# Designing a nanobody against a DUF3343 protein

The target is a DUF3343 domain-containing protein from Tissierellia.

Target sequence: MEESLLLTFESVNFTMMTEKKLLDKEISLRTIPTPREISNSCGLAIKMDYKYRQEIESLMQDLPIKALWKFIKNSDGENIAELLK

Starting nanobody, numbered sequentially rather than by an antibody scheme: EVQLQASGGGLVQPGGSLRLSCAASGIVSSISRTSWYRQAPGKQREVVATITSRGTTFYQDSVEGRFTISRDMAKNTVYLQMNSLKPEDTAVYFCNALLSGDPRIEYWGQGTQVTVSS

The predicted pose of the binder on its target:
Amino acid sequence: MEESLLLTFESVNFTMMTEKKLLDKEISLRTIPTPREISNSCGLAIKMDYKYRQEIESLMQDLPIKALWKFIKNSDGENIAELLK
Amino acid sequence: EVQLQASGGGLVQPGGSLRLSCAASGIVSSISRTSWYRQAPGKQREVVATITSRGTTFYQDSVEGRFTISRDMAKNTVYLQMNSLKPEDTAVYFCNALLSGDPRIEYWGQGTQVTVSS
């Protein structure tokens, strides 16, 4: 079972702004296609280690993040997205 | 429930200015952020500007420096000041609000037409 934090956005432009700001803060991340389990978001999302959850929550009012998710890949290879905020 | 009323559109010449208003009513304390979107004929709706509950603002690259999103907390109204308007800005403009705690829940106002033409 693999857990990660996923950030979703209204537009690719907002994804890229957020990516830049988080990299400037030296947060390790990957920009990926938005998983199909998530609707109402643009096609690019940011994935990172779940350990960053509280840091990202503290930054959400300063970044154009639409939603924050716990993203789980279970042992069967299935993906589950749980809305955090 | 939250209801949004957008207004302030019109016809202006290139280089002109307009100010759009998005008045919110209902349980307005439940809004986490407000955005302006626009949709030109034959195009997909796109986000133009966003303001968070803390007052932080974000803009699409094509409007940054020309458009300013702001709000009046006492009137529960969010504004979009549009300066240096171009024909490419012609669209129906919509305001949108996200529910605090569940951003899958969105509220939309009716559109207001902005036309930039000589």

Every structure and binding effect described here is a computed prediction, not a measurement.

1. The first mutant, Ser35→Asn in the binder's CDR1, is predicted to improve binding. Both side chains only graze the target's Glu10, but nearby the binder's Arg33 gains a hydrogen bond to the backbone of target Pro64. The benefit may therefore be indirect, with the longer amide helping to position the arginine. This mutant becomes the reference, the design that new mutants are built on and compared with.

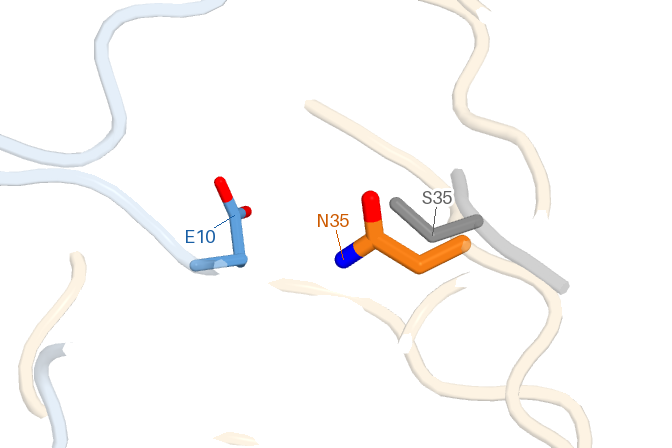
Binder Ser35→Asn, with the old side chain in gray, the new one in orange and the target's Glu10 in blue. Each close-up shows one of several predicted models, with close polar atoms joined by dashes; the text follows the consensus of the predictions, so the two can differ.

2. Pro103→Ile, in CDR3, is strongly disfavored by the calculation. Proline rests against the target's Ala67, Leu83 and Lys85, whereas isoleucine keeps only the first two. Elsewhere, binder Arg33 loses its packing against target Pro64, and binder Gln60 meets target Asn13. Isoleucine is amply hydrophobic, so what goes missing is probably the compact ring and its restraint on the loop's backbone. Pro103 stays.

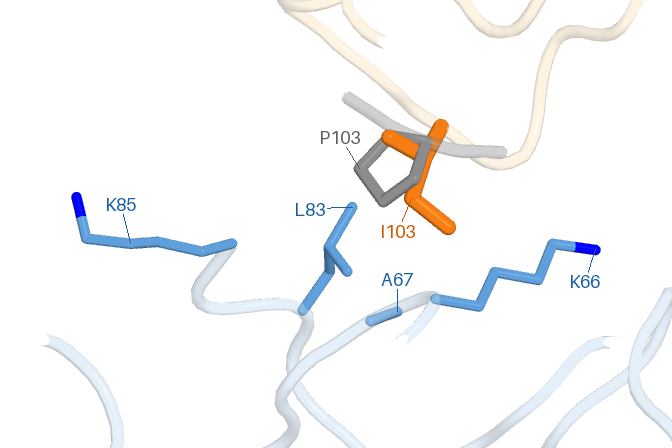
Binder Pro103→Ile beside the target's Lys66, Ala67, Leu83 and Lys85.

3. Two CDR2 substitutions, Arg54→Lys and Tyr59→His, arrive together, and the calculation favors the pair. Lysine keeps arginine's contact with target Gln61 and makes a salt bridge to target Asp62. Histidine, like tyrosine, only brushes the target's Asn13, Phe14 and Met17. Target Gln61 also gains packing from binder Thr52 and a hydrogen bond from the backbone of binder Ser53. The loop appears better seated, though this mutant cannot show which substitution is responsible. Both enter the reference.

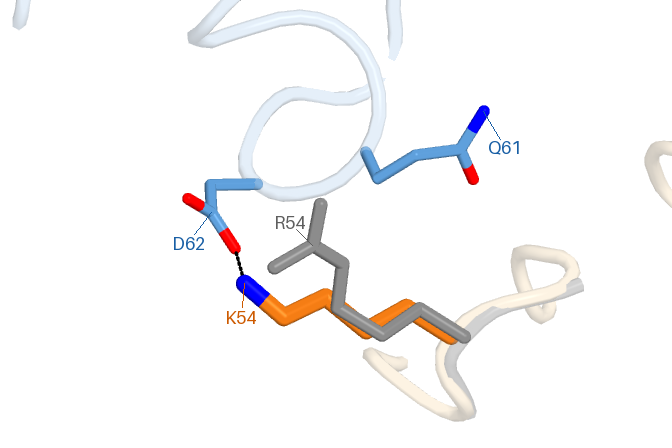
Binder Arg54→Lys with the target's Gln61 and Asp62.

4. Combining Thr50→Ser in CDR2 with Gly101→Pro in CDR3 leaves predicted binding about the same. Serine lacks threonine's methyl group but still lies against target Phe14. Position 101 exchanges a glancing contact with target Leu83 for one with target Lys85. Both substitutions seem tolerated, although opposing effects could be cancelling, and neither is kept.

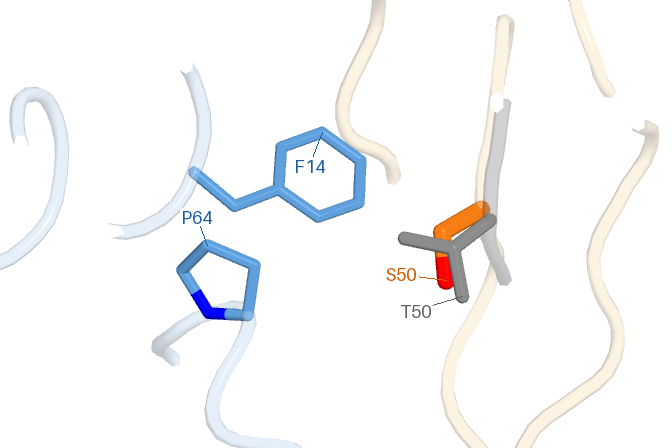
Binder Thr50→Ser next to the target's Phe14 and Pro64.

5. The calculation is essentially indifferent to Ser100→Ala in CDR3. Neither residue makes a consistent contact with the target, so removing the hydroxyl presumably takes nothing from the interface. The reference keeps its serine.

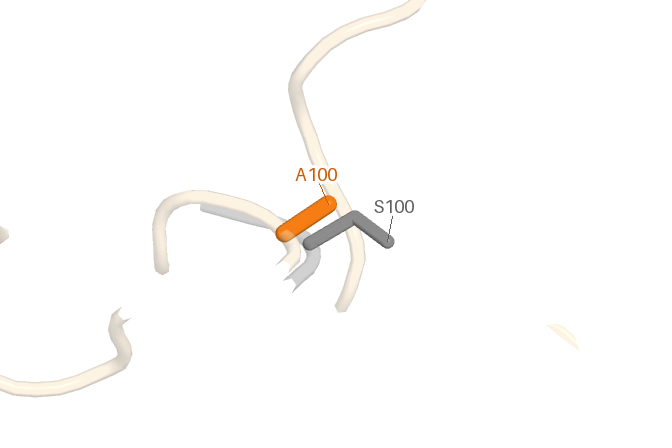
Binder Ser100→Ala, with no target residue close enough to be drawn.

6. Ser53→His, in CDR2, has little predicted effect on binding. Serine hydrogen-bonds to target Gln61 through both its side chain and its backbone. Histidine retains only the backbone bond, and binder Thr52 stops packing against the same glutamine. The serine hydroxyl thus looks dispensable, perhaps because the backbone bond is enough to hold this part of the loop. The reference is unchanged.

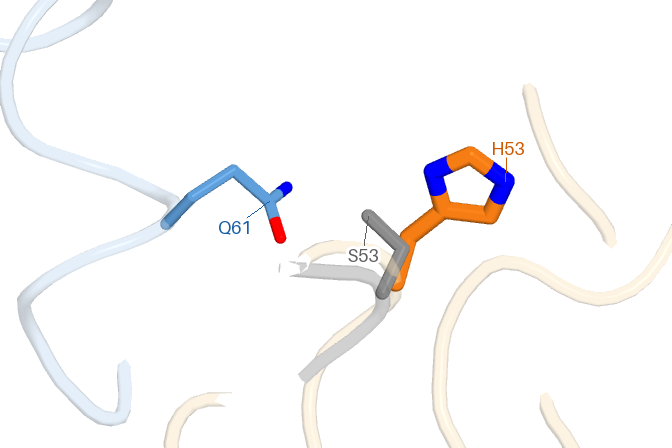
Binder Ser53→His alongside the target's Gln61.

7. With Phe58→Leu in CDR2, binding is predicted to be greatly impaired. The phenyl ring lies among the target's Phe14, Asp62, Leu63 and Pro64, while leucine reaches only Met17 and Pro64. Binder Ser53 and Thr56 also lose their hydrogen bonds to target Gln61. A broad, flat ring seems both to cover this largely nonpolar patch and to steady the neighboring loop in a way that a smaller, branched side chain cannot. Phe58 is retained.

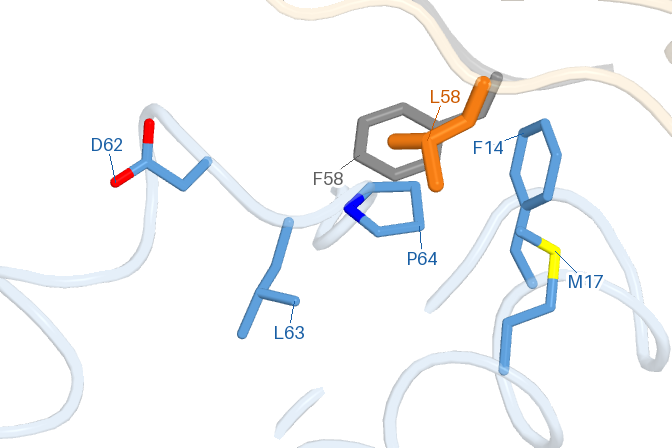
Binder Phe58→Leu among the target's Phe14, Met17, Asp62, Leu63 and Pro64.

8. Thr52→Ser, also in CDR2, is favored by the calculation. Either residue touches target Gln61 and hydrogen-bonds to its backbone, so the differences lie elsewhere. Binder Arg33 gives up its salt bridge with target Glu10 and gains hydrogen bonds to the backbone of target Met60 and Leu63. Glu10 finds a new hydrogen-bond partner in the binder's framework residue Tyr37. Removing a methyl group plausibly gives the arginine room to reach backbone carbonyls, which suit its several hydrogen-bond donors. This mutant becomes the reference.

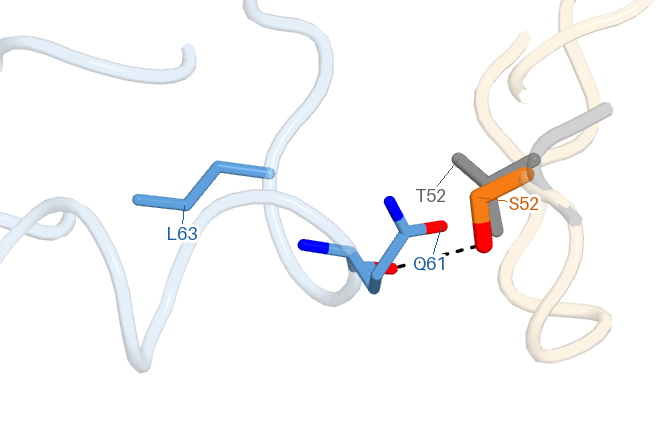
Binder Thr52→Ser with the target's Gln61 and Leu63.

9. The calculation strongly disfavors Thr56→Leu in CDR2. Threonine hydrogen-bonds to the backbone of target Gln61 and sits against target Asp62, and leucine keeps only the latter contact. Packing is also lost between binder Lys54 and target Asp62, and between binder Phe58 and target Lys21. From this mutant alone, either the missing hydroxyl or the added bulk could be the cause. It is set aside.

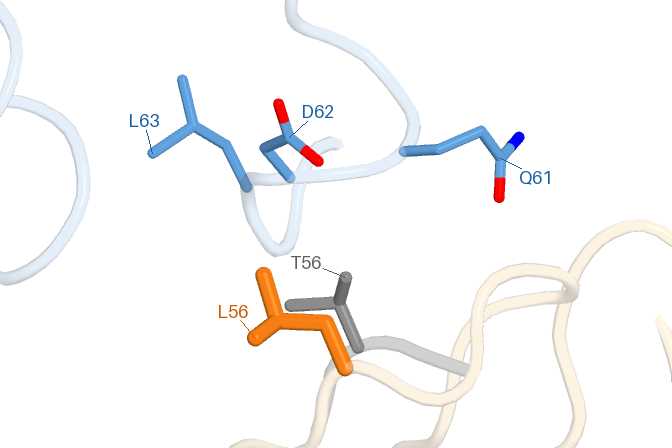
Binder Thr56→Leu near the target's Gln61, Asp62 and Leu63.

10. At the same position, Thr56→Ser is predicted to bind about as well as the reference. Serine preserves the bond to the backbone of target Gln61 and replaces packing against target Asp62 with a hydrogen bond. Binder Phe58 again loses touch with target Lys21, which suggests that this contact matters little. Threonine remains in the reference.

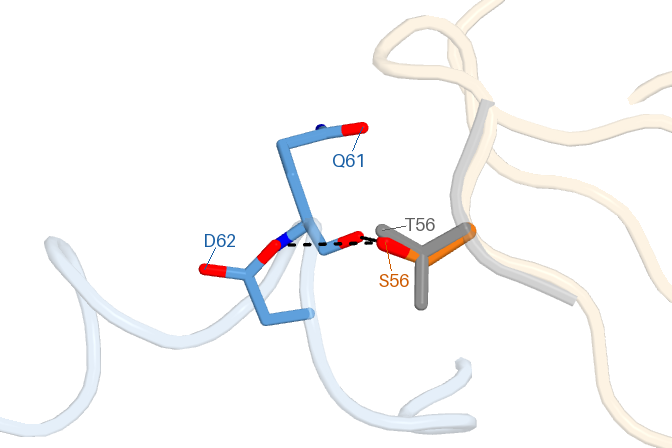
Binder Thr56→Ser beside the target's Gln61 and Asp62.

11. Thr56→Ala comes out roughly neutral in the calculation. Alanine still touches target Asp62, but the hydrogen bond to target Gln61 is gone, as is the contact between binder Phe58 and target Lys21. Since the hydroxyl can go at no evident cost, leucine's problem is more likely its size. The alanine is not carried forward.

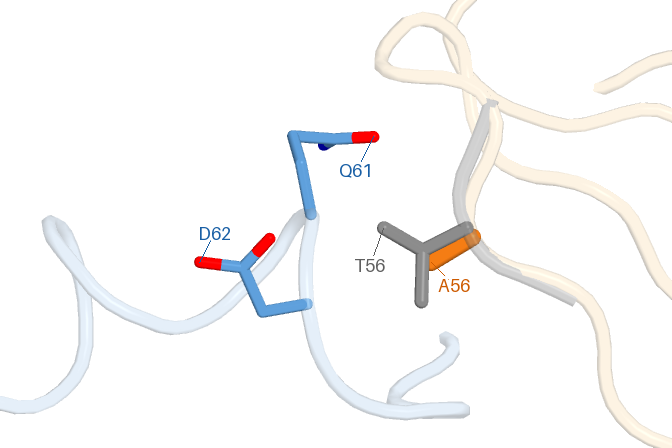
Binder Thr56→Ala with the target's Gln61 and Asp62.

12. His59→Tyr restores the starting residue at this CDR2 position and is predicted to impair binding. Both rings merely skim the target's Asn13, Phe14 and Met17, so their own contacts do not explain the result. However, hydrogen bonds disappear elsewhere: from binder Arg33 to the backbone of target Met60, from binder Tyr37 to target Glu10, and from binder Ser52 to the backbone of target Gln61. Histidine appears to support this network indirectly, and it stays.

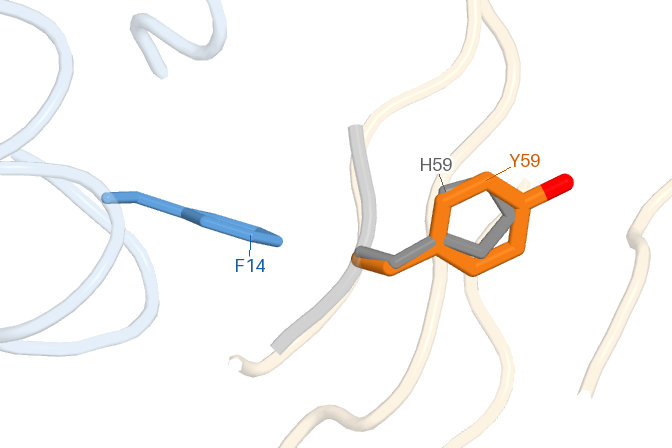
Binder His59→Tyr near the target's Phe14.

13. The CDR2 substitution Thr50→Arg is disfavored by the calculation. Threonine simply lies against target Phe14. Arginine keeps that contact and adds a salt bridge to the target's Glu10, packing against Pro64 and a hydrogen bond to the Ile65 backbone. Meanwhile, binder Arg33 gains a bond to the backbone of target Lys66 but loses its hold on target Met60, Leu63 and Pro64. The two arginines seem to compete for one site, so attractive new contacts come at the expense of a better arrangement. Thr50 is kept.

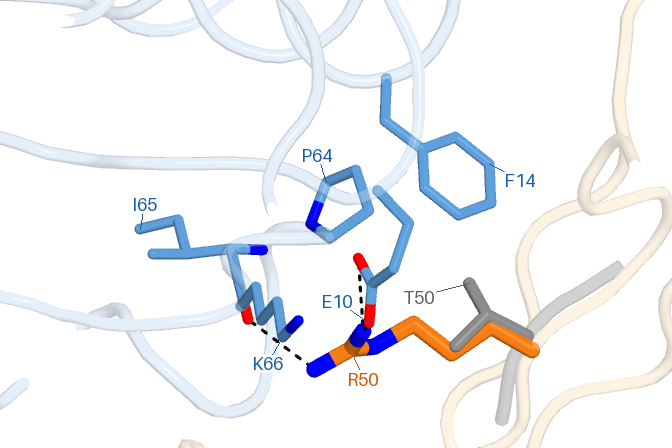
Binder Thr50→Arg among the target's Glu10, Phe14, Pro64, Ile65 and Lys66.

14. Reversing the first substitution with Asn35→Ser is predicted to impair binding. In the current reference, Asn35 hydrogen-bonds to target Glu10, which the shorter serine hardly reaches. Binder Tyr37 loses its bond to Glu10 too, and binder Arg33 returns to its salt bridge with that glutamate, leaving the backbone of target Met60 and Leu63. Asparagine probably helps satisfy the carboxylate, freeing the arginine to bond with the backbone. It remains in the reference.

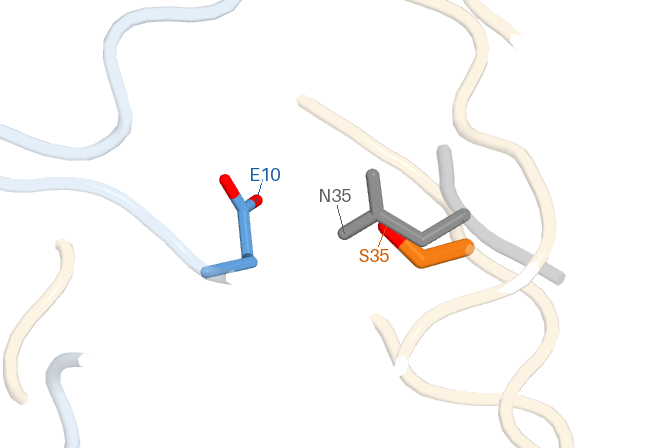
Binder Asn35→Ser next to the target's Glu10.

15. Back in CDR2, Thr56→Pro is disfavored by the calculation. Proline touches target Asp62 but, like alanine, loses the bond to target Gln61 and the contact between binder Phe58 and target Lys21. Unlike alanine, it also costs binder Lys54 its packing and salt bridge with Asp62. The ring's constraint on the backbone may bend the loop out of its preferred shape. The reference stands.

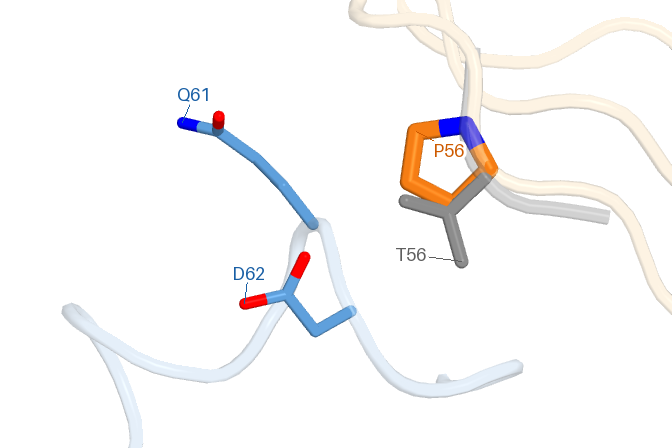
Binder Thr56→Pro alongside the target's Gln61 and Asp62.

16. Arg33→Phe, in CDR1, is predicted to impair binding severely. Arginine hydrogen-bonds to the backbone of the target's Met60, Leu63 and Ile65 while resting against Pro64. The mutant cannot be placed reliably on the target, so its contacts are unknown. A phenyl ring has no way to donate those hydrogen bonds, which is a likely reason for the result. Arg33 stays.

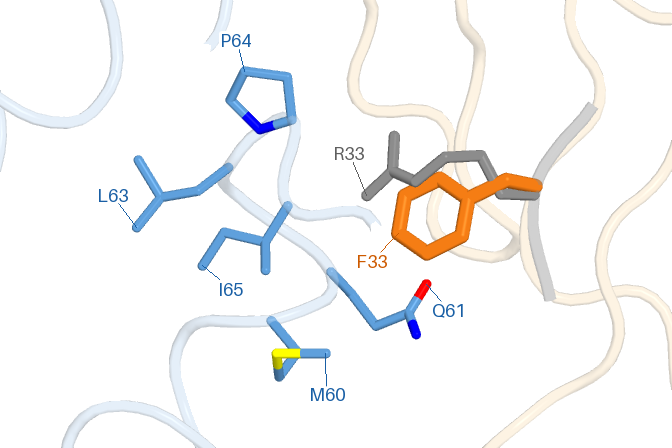
Binder Arg33→Phe, overlaid on the reference's pose, with the target's Met60, Gln61, Leu63, Pro64 and Ile65.

17. The calculation disfavors Phe58→Trp in CDR2. Phenylalanine now contacts the target's Met17, Lys21, Asp62, Leu63 and Pro64, and tryptophan trades the first two for Phe14 and Gln61. Binder Arg33 switches from the backbone of target Met60 and Leu63 to target Glu10, and binder Asn35 loses its bond to that glutamate. The larger ring still covers the patch but seems to upset the polar network beside it, so being aromatic is apparently not enough. Phenylalanine is kept.

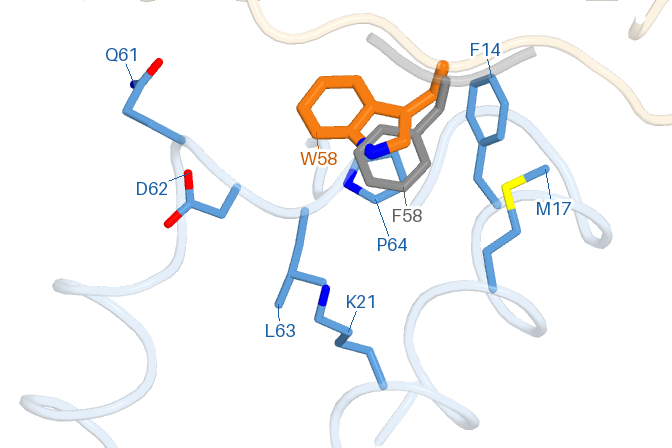
Binder Phe58→Trp among the target's Phe14, Met17, Lys21, Gln61, Asp62, Leu63 and Pro64.

18. Thr50→Tyr, in CDR2, is strongly disfavored by the calculation. Threonine sits against target Phe14, but the tyrosine mutant yields no dependable arrangement of the complex from which to read contacts. Taken with the tolerated serine and the disfavored arginine, this suggests that position 50 has room only for a small side chain. The substitution is dropped.

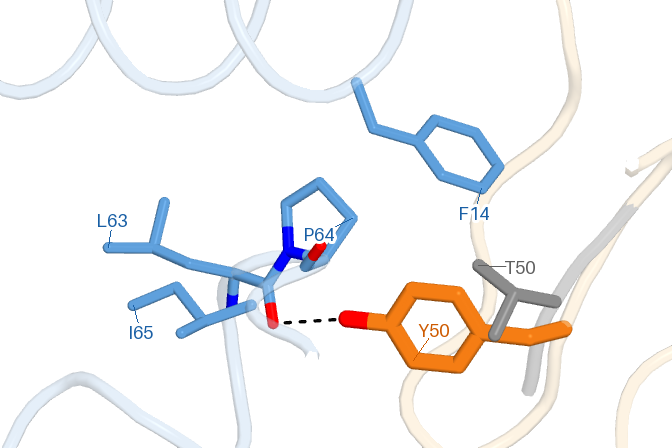
Binder Thr50→Tyr with the target's Phe14, Leu63, Pro64 and Ile65.

The best design overall is mutant 8, which carries Ser35→Asn, Thr52→Ser, Arg54→Lys and Tyr59→His. The calculation strongly favors it over the starting nanobody, and its interface is predicted with confidence.

Final sequence: EVQLQASGGGLVQPGGSLRLSCAASGIVSSISRTNWYRQAPGKQREVVATISSKGTTFHQDSVEGRFTISRDMAKNTVYLQMNSLKPEDTAVYFCNALLSGDPRIEYWGQGTQVTVSS

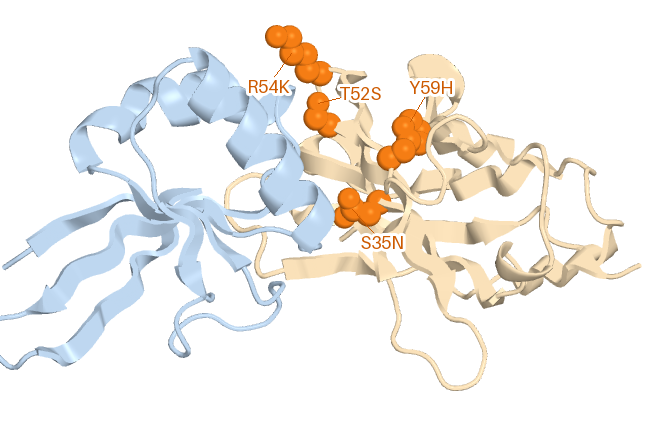
The whole final complex, with the target in pale blue, the binder in pale orange and the side chains that differ from the start as orange spheres.

For this target, the predictions favor a binder that holds the backbone from Met60 to Ile65 while covering the nonpolar surface around Phe14 and Pro64. On the binder, that means arginine at 33 to donate hydrogen bonds and phenylalanine at 58 to supply a ring of suitable size. Asn35 and Tyr37 provide neutral partners for target Glu10, and the arrangement appears to benefit from a small serine at 52 and histidine at 59. Binder Lys54 pairs with target Asp62, although its advantage over arginine is not tested alone.

In CDR3, the predictions favor proline at 103, against the target's Lys66, Ala67, Leu83 and Lys85. Other modelled contacts go untested, including binder Arg104 with target Trp69, binder Glu106 with target Lys66, and the binder's framework Asp61 with target Asn13.

The predictions also favor small side chains at binder positions 50 and 56, with threonine, serine or alanine all acceptable at 56, while positions 53 and 100 show some latitude. They argue against bulk at 50 or 56, proline at 56, replacing Arg33, Phe58 or Pro103, and any added contact that pushes Arg33 out of its place on the target's backbone.